# Edits at an Interface: A Minibinder Against Ribosomal Protein uS15

The target is uS15, a protein of the small ribosomal subunit, in a form shared across bony vertebrates; the sequence shown may be one domain of it.

Target sequence: MVEGSVAWLKLTSDDVKEQIYKLAKKGLTPSQIGVILRDSHGVAQVRFVTGNKILRILKSKGLAPDLPEDLYHLIKKAVAVRKHLERNRKDKDAKFRLILIESRIHRLARYYKTKRVLPPNWKYESSTASALVA

The binder is a minibinder of 89 residues, built from helices joined by short loops.

Starting design: PEEVVERIRREGKREIRRRLRRREGPRATEEMIEQQQDIIDSIVDAVYELGFTEEDLEEVKPKLSSDQKEIVDIVLKYLRKYERLRRAA

Backbone model:
Amino acid sequence: MVEGSVAWLKLTSDDVKEQIYKLAKKGLTPSQIGVILRDSHGVAQVRFVTGNKILRILKSKGLAPDLPEDLYHLIKKAVAVRKHLERNRKDKDAKFRLILIESRIHRLARYYKTKRVLPPNWKYESSTASALVA
Amino acid sequence: PEEVVERIRREGKREIRRRLRRREGPRATEEMIEQQQDIIDSIVDAVYELGFTEEDLEEVKPKLSSDQKEIVDIVLKYLRKYERLRRAA
């Protein structure tokens, strides 16, 4: 059986979901899972096969990440810049970058509160941010 | 101490909204105002959570756009106002 052959390549919704769960348990993000499914299994649009987006499929099984992927990435950058500043306290460019990254975090968090993806009382605190992205 | 921080945020956000509406009139959208207010939050966090000094903020200003420099000046104004009052008490 060759992937891509019409007669034998009909992956069921359950087959796709199982692959999504497997990859998520390895720590992969929904975006990475989508790329892998497209590249390795020929599943270009998970929604067409399963009826749901990858993130929604993961939520039903309790495997969804706590934070949206883009917010997680920004917080990770901020933590990295802050850690760099502990070692290089006179780096003015890093101080500038941190101010800008954290303003972006505030904007994105507000967007996700509007979408009810985050609780309305959710707050970014830079002192505890490393726990969010461990 | 958190009441002082929140007052600085609130007063700074009120001031930037007032300045934008005065300068831009009907063209001052809520999105434009909120983007400036996000920078206020970031600067306040840098001061109170990360220990940035007033000197650090002055050193960063040359790298900022004119709008962002204005926001730094607004935050510095309220930092000086409320930190002096707190120390004087």
């Amino acid at each position: 059986m060759v992937e891509g052959s019409v007669a034998w390549l009909k992956l069921t919704s359950d087959d796709v979901k199982e692959q999504i769960y497997k990859l998520a348990k390895k720590g992969l993000t929904p975006s990475q899972i989508g790329v892998i499914l497209r590249d390795s299994h020929g599943v270009a649009q998970v929604r067409f096969v399963t009826g749901n987006k990858i993130l929604r499929i993961l939520k039903s099984k309790g495997l969804a990440p706590d934070l949206p992927e883009d917010l997680y990435h920004l917080i990770k950058k901020a933590v990295a810049v802050r850690k760099h500043l502990e070692r290089n306290r006179k780096d003015k460019d890093a101080k500038f970058r941190l101010i800008l990254i954290e303003s972006r975090i505030h904007r994105l968090a507000r967007y996700y509160k509007t979408k009810r993806v985050l609780p309305p009382n959710w707050k970014y605190e830079s002192s505890t941010a490393s726990a969010l992205v461990a | 101490p958190e009441e002082v921080v929140e007052r600085i945020r609130r007063e700074g956000k009120r001031e930037i909204r007032r300045r934008l509406r005065r300068r831009e009139g009907p063209r001052a959208t809520e999105e434009m105002i909120e983007q400036q207010q996000d920078i206020i939050d970031s600067i306040v966090d840098a001061v109170y959570e990360l220990g940035f000094t007033e000197e650090d903020l002055e050193e960063v200003k040359p790298k900022l756009s004119s709008d962002q420099k204005e926001i730094v000046d607004i935050v510095l104004k309220y930092l000086r106002k409320y930190e002096r009052l707190r120390r004087a008490a």

Poses and binding changes alike come from a structure prediction model and its own interface score; nothing here is a lab measurement.

In the starting pose, the binder's helix 2 lies along a target surface rich in arginine, lysine and histidine. Its Glu34 and Asp38 form salt bridges with the target's Arg110, and Glu31 pairs with the target's Arg107. Further along, Ser42 and Leu50 reach a greasier patch around the target's Leu98 and Ile99. Phe52, in the loop after helix 2, rests on the target's Lys95. Helix 3 adds Asp56, paired with Lys95, then Glu59, Val60 and Lys63, which line up near the target's Lys92, Phe96 and Asp93.

Each candidate below changes one or two binder residues in the best design so far. Before reading on, weigh what the old side chain does and what the new one could do in its place.

## Glutamate in place of Gln35, lysine in place of Asp56

Gln35, on helix 2, lies against the target's Arg107. Asp56, on helix 3, forms a salt bridge with the target's Lys95.

This candidate is predicted to bind far worse, so the starting design remains the best design so far. The model settles on no reliable pose, and no new contacts can be read. Lysine at 56 likely repels Lys95, since both are positive. Glutamate at 35 should suit an arginine, but the pair cannot be separated here.

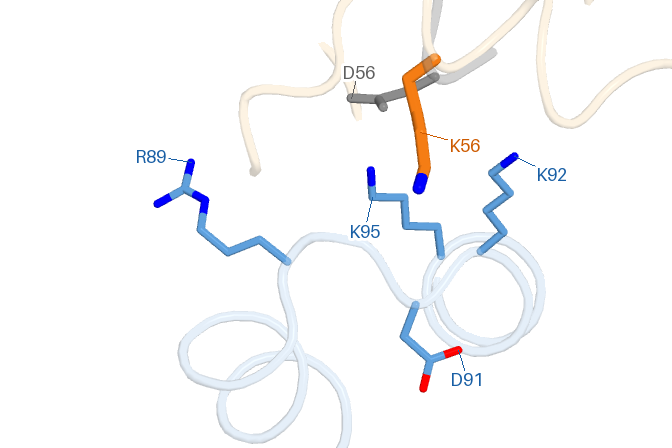
Lysine in place of Asp56, laid onto the earlier design's pose, with the old side chain gray, the new one orange and the target's Arg89, Asp91, Lys92 and Lys95 blue. The close-ups each come from a single predicted structure, whose polar contacts are dashed; the discussion ignores those that don't recur across predictions.

## Tryptophan in place of Glu34, aspartate in place of Val60

Glu34, on helix 2, pairs with the target's Arg110. Val60, on helix 3, sits against the target's Lys95 and Phe96.

The calculation strongly disfavors this candidate, and the starting design is kept. The binder cannot be placed with confidence. Tryptophan gives up the negative charge facing Arg110, while aspartate puts a charge beside greasy Phe96; either could plausibly hurt, and the result does not say which does.

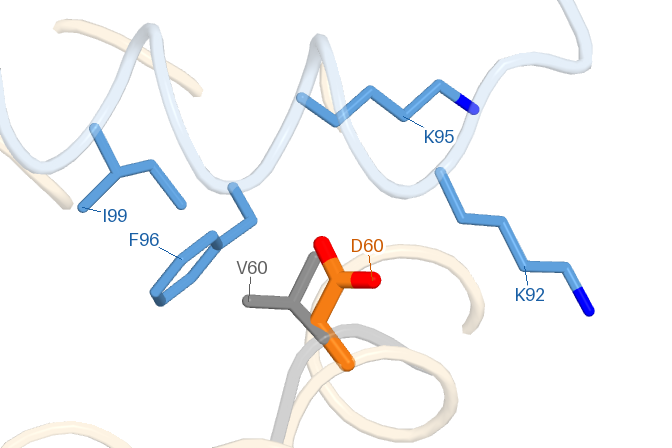
Aspartate in place of Val60, laid onto the earlier design's pose, near the target's Lys92, Lys95, Phe96 and Ile99.

## Asparagine in place of Glu31

Glu31 is on helix 2, where it forms a salt bridge with the target's Arg107. Asparagine is similar in size but neutral.

By the score, the two designs are about level, and the starting design is retained. Asn31 makes no steady contact with the target, and Leu50 loses its touch on the target's Ser126. The salt bridge probably contributes little to the predicted binding.

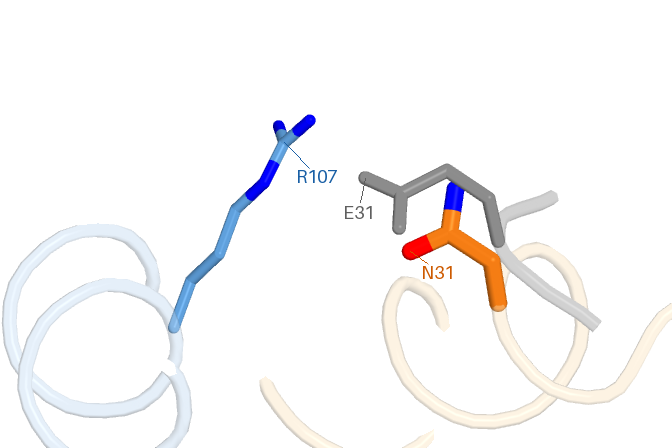
Asparagine in place of Glu31, near the target's Arg107.

## Aspartate in place of Glu34, isoleucine in place of Phe52

Glu34 again starts in its salt bridge with the target's Arg110, and aspartate keeps the charge on a shorter side chain. Phe52, in the loop between helices 2 and 3, covers part of the target's Lys95; isoleucine is greasy but not aromatic.

The candidate is far inferior by the score, so the starting design stays in place. No dependable pose emerges. The loss of the aromatic ring beside Lys95 is one likely cause, though the shorter acid at 34 may share the blame.

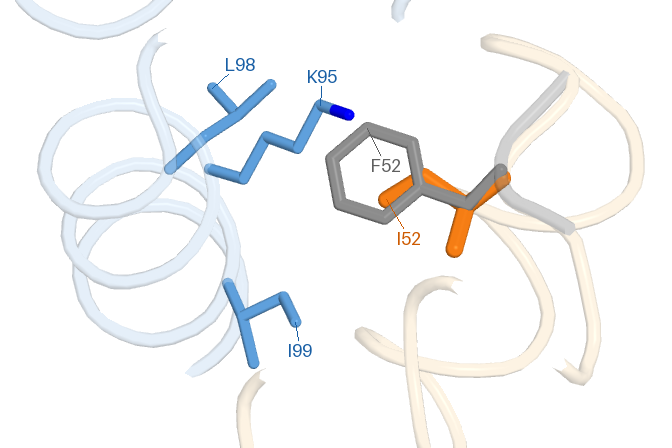
Isoleucine in place of Phe52, laid onto the earlier design's pose, near the target's Lys95, Leu98 and Ile99.

## Valine in place of Ile16, glutamate in place of Asp38

Ile16, on helix 1, has no steady contact with the target. Asp38, on helix 2, lies among the target's Ser103, His106 and Arg107 and forms a salt bridge with Arg110.

The calculation finds almost no difference, and the starting design is not replaced. The pose shifts, however: Glu38 now rests against the target's His106 and Lys123, and binder residues Gln35, Ile39 and Ser42 gain contacts with Arg110 or His106. In exchange, Glu34 loses its bond with Arg110 and Asp41 leaves His106. The gains and losses appear to cancel.

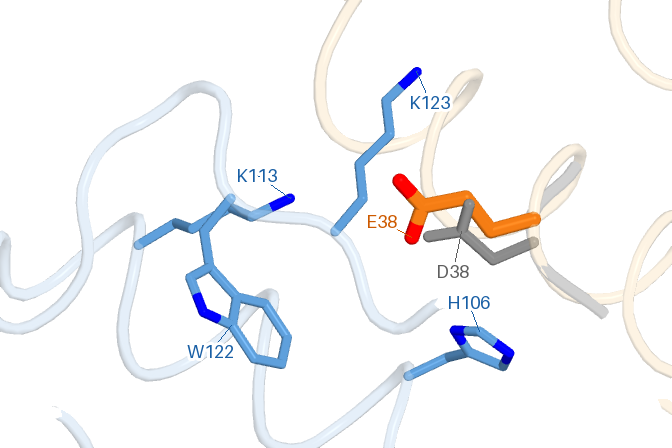
Glutamate in place of Asp38, with the old binder laid onto the new pose, near the target's His106, Lys113, Trp122 and Lys123.

## Lysine in place of Asp56, alanine in place of Glu59

Both positions are on helix 3. Asp56 forms its salt bridge with the target's Lys95, and Glu59 lies against the target's Lys92.

This candidate is predicted to bind far worse, and the starting design is carried on. Again the model offers no trustworthy placement. The two replacements remove two negative charges from a lysine-rich stretch and add a positive one, a likely source of repulsion, although their separate shares are unknown.

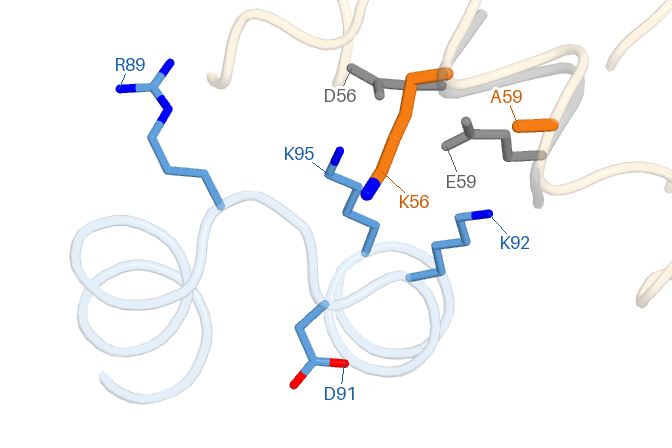
Lysine in place of Asp56 and alanine in place of Glu59, laid onto the earlier design's pose, near the target's Arg89, Asp91, Lys92 and Lys95.

## Valine in place of Phe52

Here the loop residue Phe52, which rests on the target's Lys95, changes alone. Valine is greasy too, but much smaller and without a ring.

The score puts it far below the starting design, which remains the best design so far. The binder's position becomes uncertain. With no second edit to share the cause, this points to Phe52 itself: valine is probably too small to fill the same space.

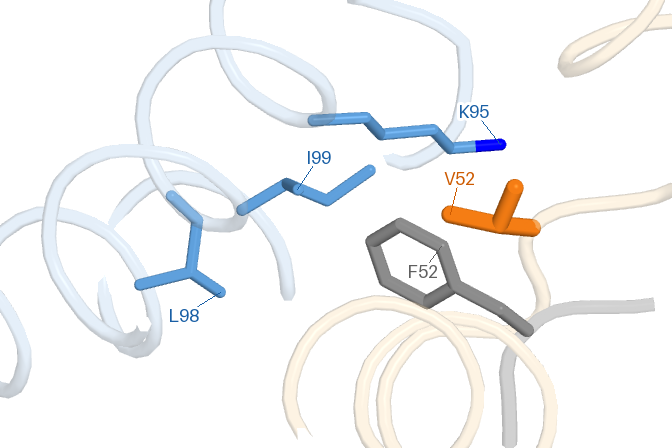
Valine in place of Phe52, near the target's Lys95, Leu98 and Ile99.

## Tryptophan in place of Lys63

Lys63 is near the end of helix 3. It forms a salt bridge with the target's Asp93 and lies along the target's Phe96. Tryptophan could offer Phe96 an aromatic partner, but it carries no charge.

The calculation heavily disfavors the replacement, and the starting design holds. No pose can be trusted. The likely cost is the lost positive charge opposite Asp93, perhaps together with tryptophan's bulk.

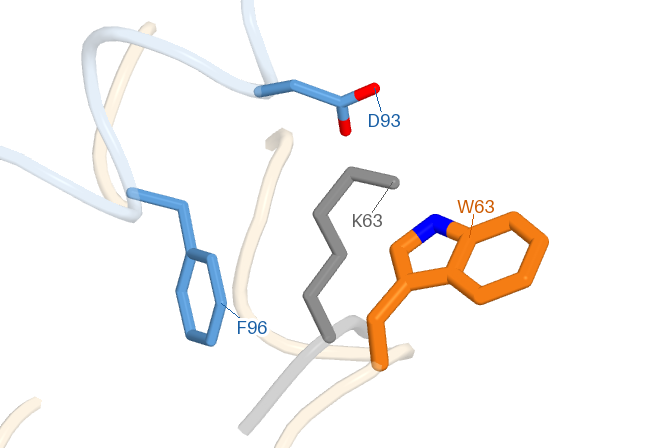
Tryptophan in place of Lys63, laid onto the earlier design's pose, near the target's Asp93 and Phe96.

## Threonine in place of Ile43, phenylalanine in place of Ala46

Both residues are on helix 2. Ile43 only grazes the target's Ile99, and Ala46 has no steady contact at all.

This candidate is favored by the calculation and becomes the best design so far. Phe46 now sits against the target's Leu98, Ile99 and Glu102, while Thr43 touches nothing steadily. The pose shifts as well: Gln35 reaches His106 and Arg110, and Asp38 pairs with Lys123, while Glu34 lets go of Arg110. The large greasy ring on a greasy patch is the likely benefit, though the two edits arrive together.

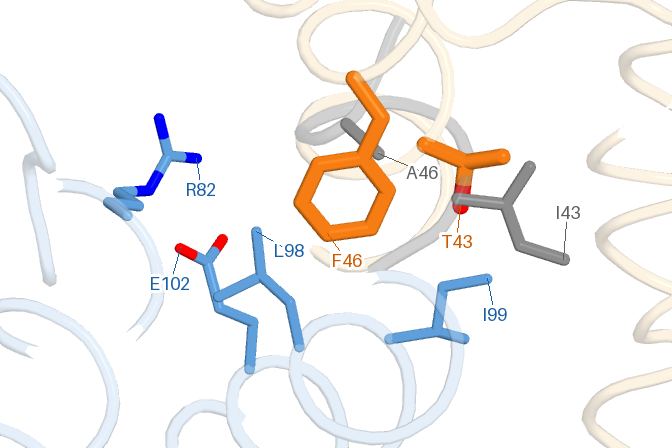
Phenylalanine in place of Ala46 and threonine in place of Ile43, near the target's Arg82, Leu98, Ile99 and Glu102.

## Asparagine in place of Glu49

Glu49, toward the end of helix 2, lightly contacts the target's Arg82, Arg89 and Ser126 in the new best design. Asparagine keeps the polarity but drops the charge.

The candidate is predicted to bind worse, so the design with Thr43 and Phe46 stays. Asn49 keeps only a faint contact with Arg89. Elsewhere, Gln35 loses His106 and Arg107, and Asp38 loses its contact with His106. A missing negative charge near two arginines is a plausible reason.

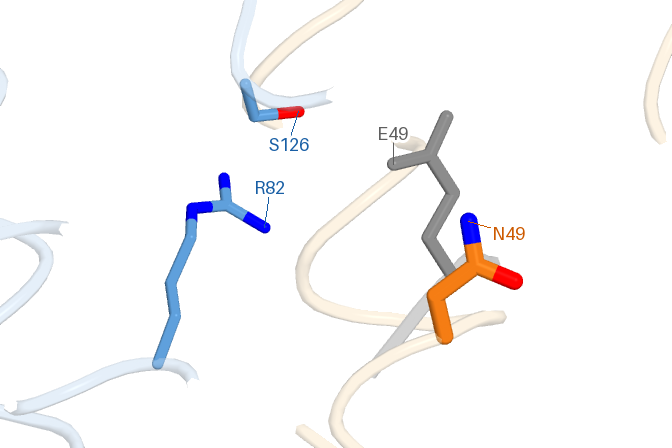
Asparagine in place of Glu49, near the target's Arg82 and Ser126.

## Leucine in place of Phe52, lysine in place of Leu57

In the current design, Phe52 lies against the target's Leu85, Lys95 and Ile99. Leu57, on helix 3, just reaches Ile99.

By the score this is far inferior, and the best design so far is unchanged. The model loses a confident placement. Leucine is greasy but lacks the ring, and lysine brings charge toward greasy Ile99; both may matter.

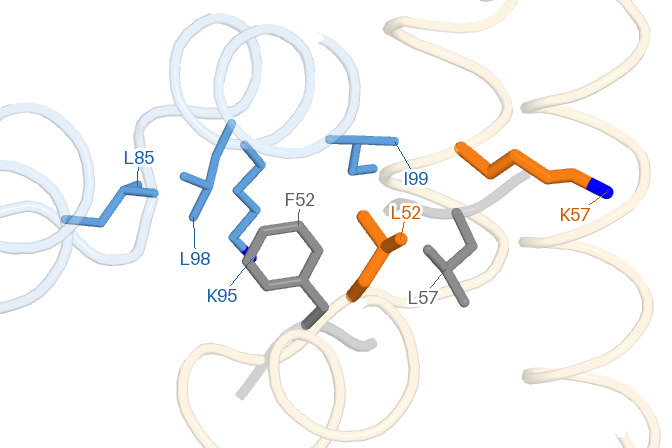
Leucine in place of Phe52 and lysine in place of Leu57, near the target's Leu85, Lys95, Leu98 and Ile99.

## Threonine in place of Asp38, arginine in place of Glu59

Asp38, on helix 2, now lies against the target's His106 and forms a salt bridge with Lys123. Glu59, on helix 3, forms one with Lys92.

The calculation rates the candidate far worse, and it is set aside. No firm pose results. Threonine abandons the charge facing Lys123, and arginine sets like charge against Lys92. Both changes work against a positive surface, but their effects cannot be told apart.

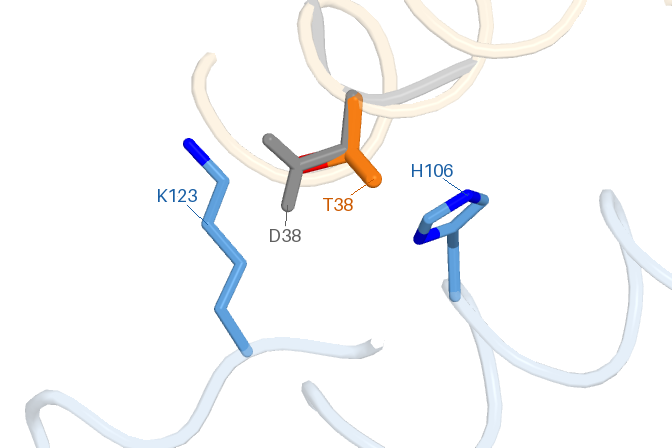
Threonine in place of Asp38, laid onto the earlier design's pose, near the target's His106 and Lys123.

## Leucine in place of Gln68

Gln68, on helix 4, hydrogen-bonds to the target's Ser103. Leucine is of similar size but cannot form that bond through its side chain.

The replacement is predicted to bind better, and Leu68 joins Thr43 and Phe46 in the best design so far. The new side chain rests against the same serine. A greasy contact may suit this spot better than a polar one, but the listed contacts alone do not account for the gain.

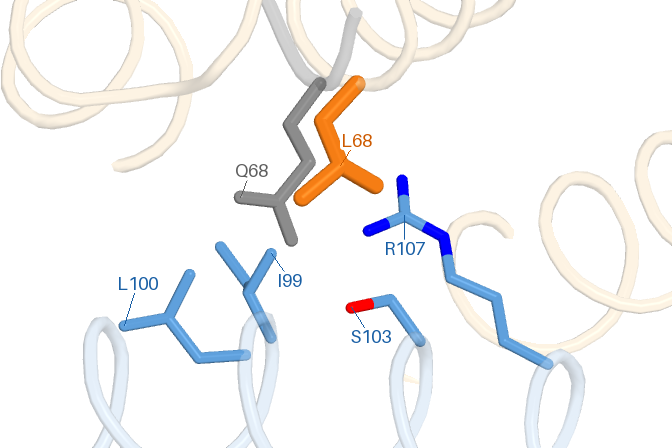
Leucine in place of Gln68, near the target's Ile99, Leu100, Ser103 and Arg107.

## Glutamate in place of Gln35, tryptophan in place of Lys63

Gln35 now lies among the target's His106, Arg107 and Arg110. Lys63 rests on Phe96, without the earlier salt bridge to Asp93.

The score drops sharply, and the design with Leu68 is kept. The pose is again unreliable. Tryptophan at 63 is also strongly disfavored on its own in the starting design, so it may be enough to explain this result; the effect of glutamate at 35 remains open.

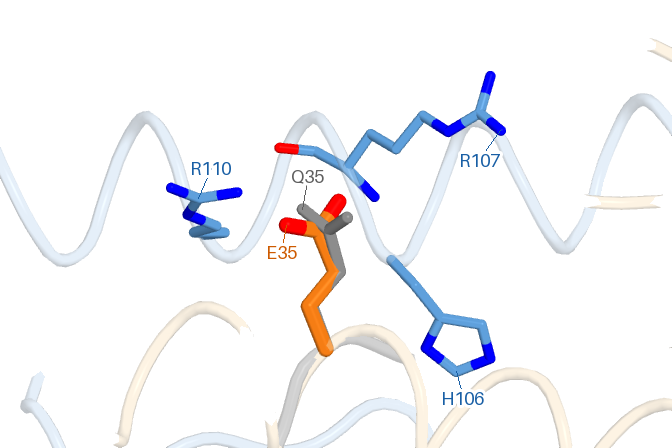
Glutamate in place of Gln35, laid onto the earlier design's pose, near the target's His106, Arg107 and Arg110.

## Tyrosine in place of Asp56

Asp56, on helix 3, still holds its salt bridge with the target's Lys95. Tyrosine is larger, aromatic and neutral, and it is the only change.

It is predicted to bind far worse, leaving the best design so far as it was. The model finds no convincing pose. Losing the negative charge opposite Lys95 is the likely problem, and tyrosine's added bulk may contribute.

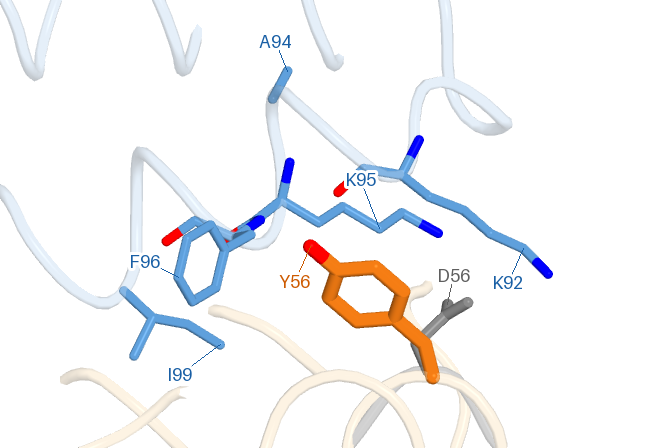
Tyrosine in place of Asp56, laid onto the earlier design's pose, near the target's Lys92, Ala94, Lys95, Phe96 and Ile99.

## Glutamate in place of Asp38

Asp38 forms a salt bridge with the target's Lys123, lies against His106, and hydrogen-bonds to His106 through its backbone. Glutamate keeps the charge on a longer side chain, this time as a lone edit.

The candidate is inferior by the score, and Asp38 stays. Glu38 keeps His106 but loses Lys123, and Met32 loses its contact with Arg110. The lost salt bridge probably accounts for part of the drop.

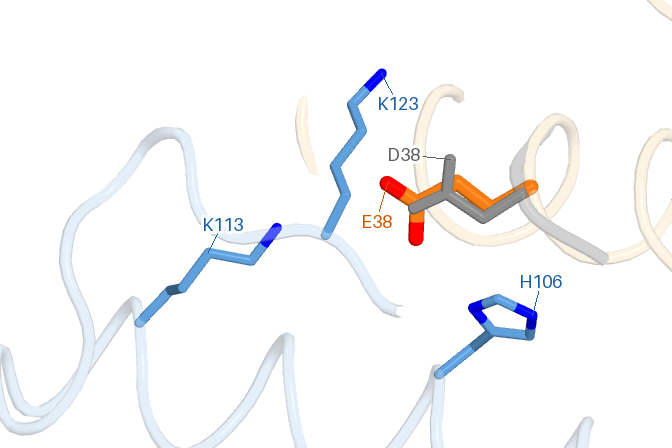
Glutamate in place of Asp38, near the target's His106, Lys113 and Lys123.

## Glycine in place of Pro1, isoleucine in place of Thr43

Pro1 is at the binder's loose start, and Thr43 is on helix 2; neither has a steady contact with the target. The second edit restores the residue of the starting design.

The calculation favors this candidate, which becomes the best design so far. Neither new residue touches the target steadily, though Gln35 gains a hydrogen bond to Arg110. The contacts do not explain the improvement, and the edits cannot be credited separately.

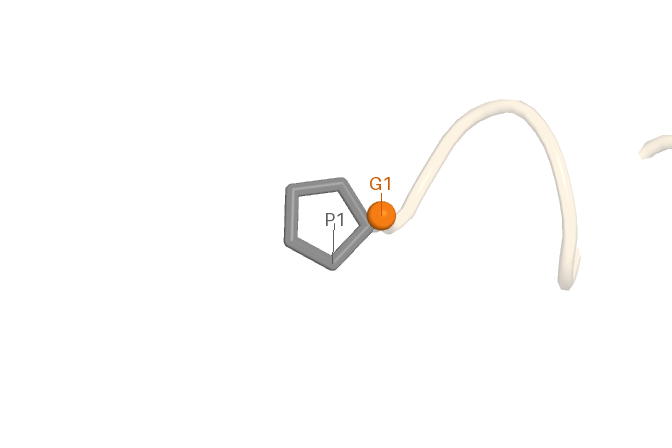
Glycine in place of Pro1, with no target residue close enough to be drawn.

## Glutamine in place of Glu55

Glu55, at the start of helix 3, makes slight contact with the target's Lys92. Glutamine is nearly the same size but neutral.

The score hardly moves, and Glu55 is kept. Gln55 has no steady contact, and Glu59 loses its touch on Lys92. So faint a contact probably had little to lose.

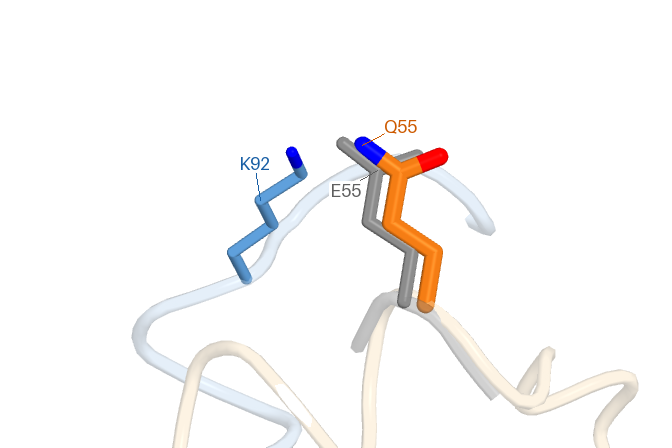
Glutamine in place of Glu55, near the target's Lys92.

## The best design overall

The best design is the one with Gly1, Ile43, Phe46 and Leu68. It differs from the starting design at positions 1, 46 and 68, and is predicted to bind far better.

Final design: GEEVVERIRREGKREIRRRLRRREGPRATEEMIEQQQDIIDSIVDFVYELGFTEEDLEEVKPKLSSDLKEIVDIVLKYLRKYERLRRAA

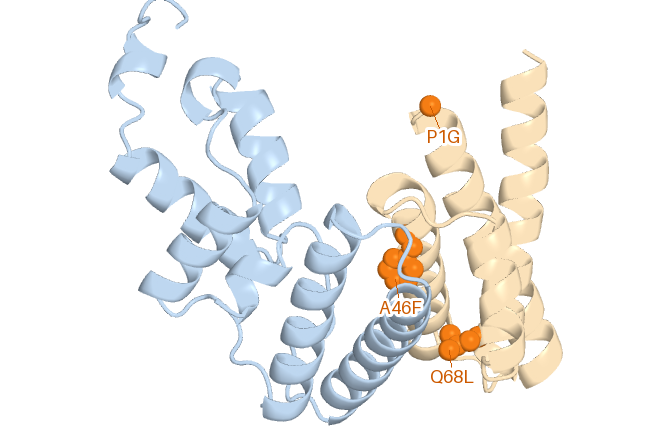
The whole final complex, with the target pale blue, the binder pale orange and the side chains that differ from the starting design shown as orange spheres.

## What this target wants from a binder

The predictions favor a binder that meets a positive surface with well-placed acids and covers the greasy patch with large side chains.

Phe52 is the clearest anchor. Valine alone is far worse, and isoleucine and leucine fail in paired edits, so an aromatic ring is favored beside the target's Leu85, Lys95 and Ile99. Position 46 also appears to want a large greasy side chain: phenylalanine arrives with Thr43, yet the score improves again when Ile43 returns alongside Gly1. Leucine is favored at 68.

Among the charges, Asp56 matters most clearly. Tyrosine alone is far worse, and lysine fails in both of its pairings, so a negative charge facing Lys95 is favored. At 38, aspartate is the safest choice: glutamate is level in one early pairing but worse alone later, and threonine fails alongside another edit. Glu49 is better kept than changed to asparagine. Lys63 should not become tryptophan. Keeping Glu59 acidic and Val60 greasy is sensible, but both were tested only in pairs.

Not every charge earns its place. Glu31 and Glu55 can turn neutral with little predicted change, so a salt bridge or a nearby lysine does not by itself mark a critical position. Gln35 touches several target residues in the final pose, but glutamate there was never tested alone. The main things to avoid are positive charge facing the target's lysines and small or ringless side chains at 52.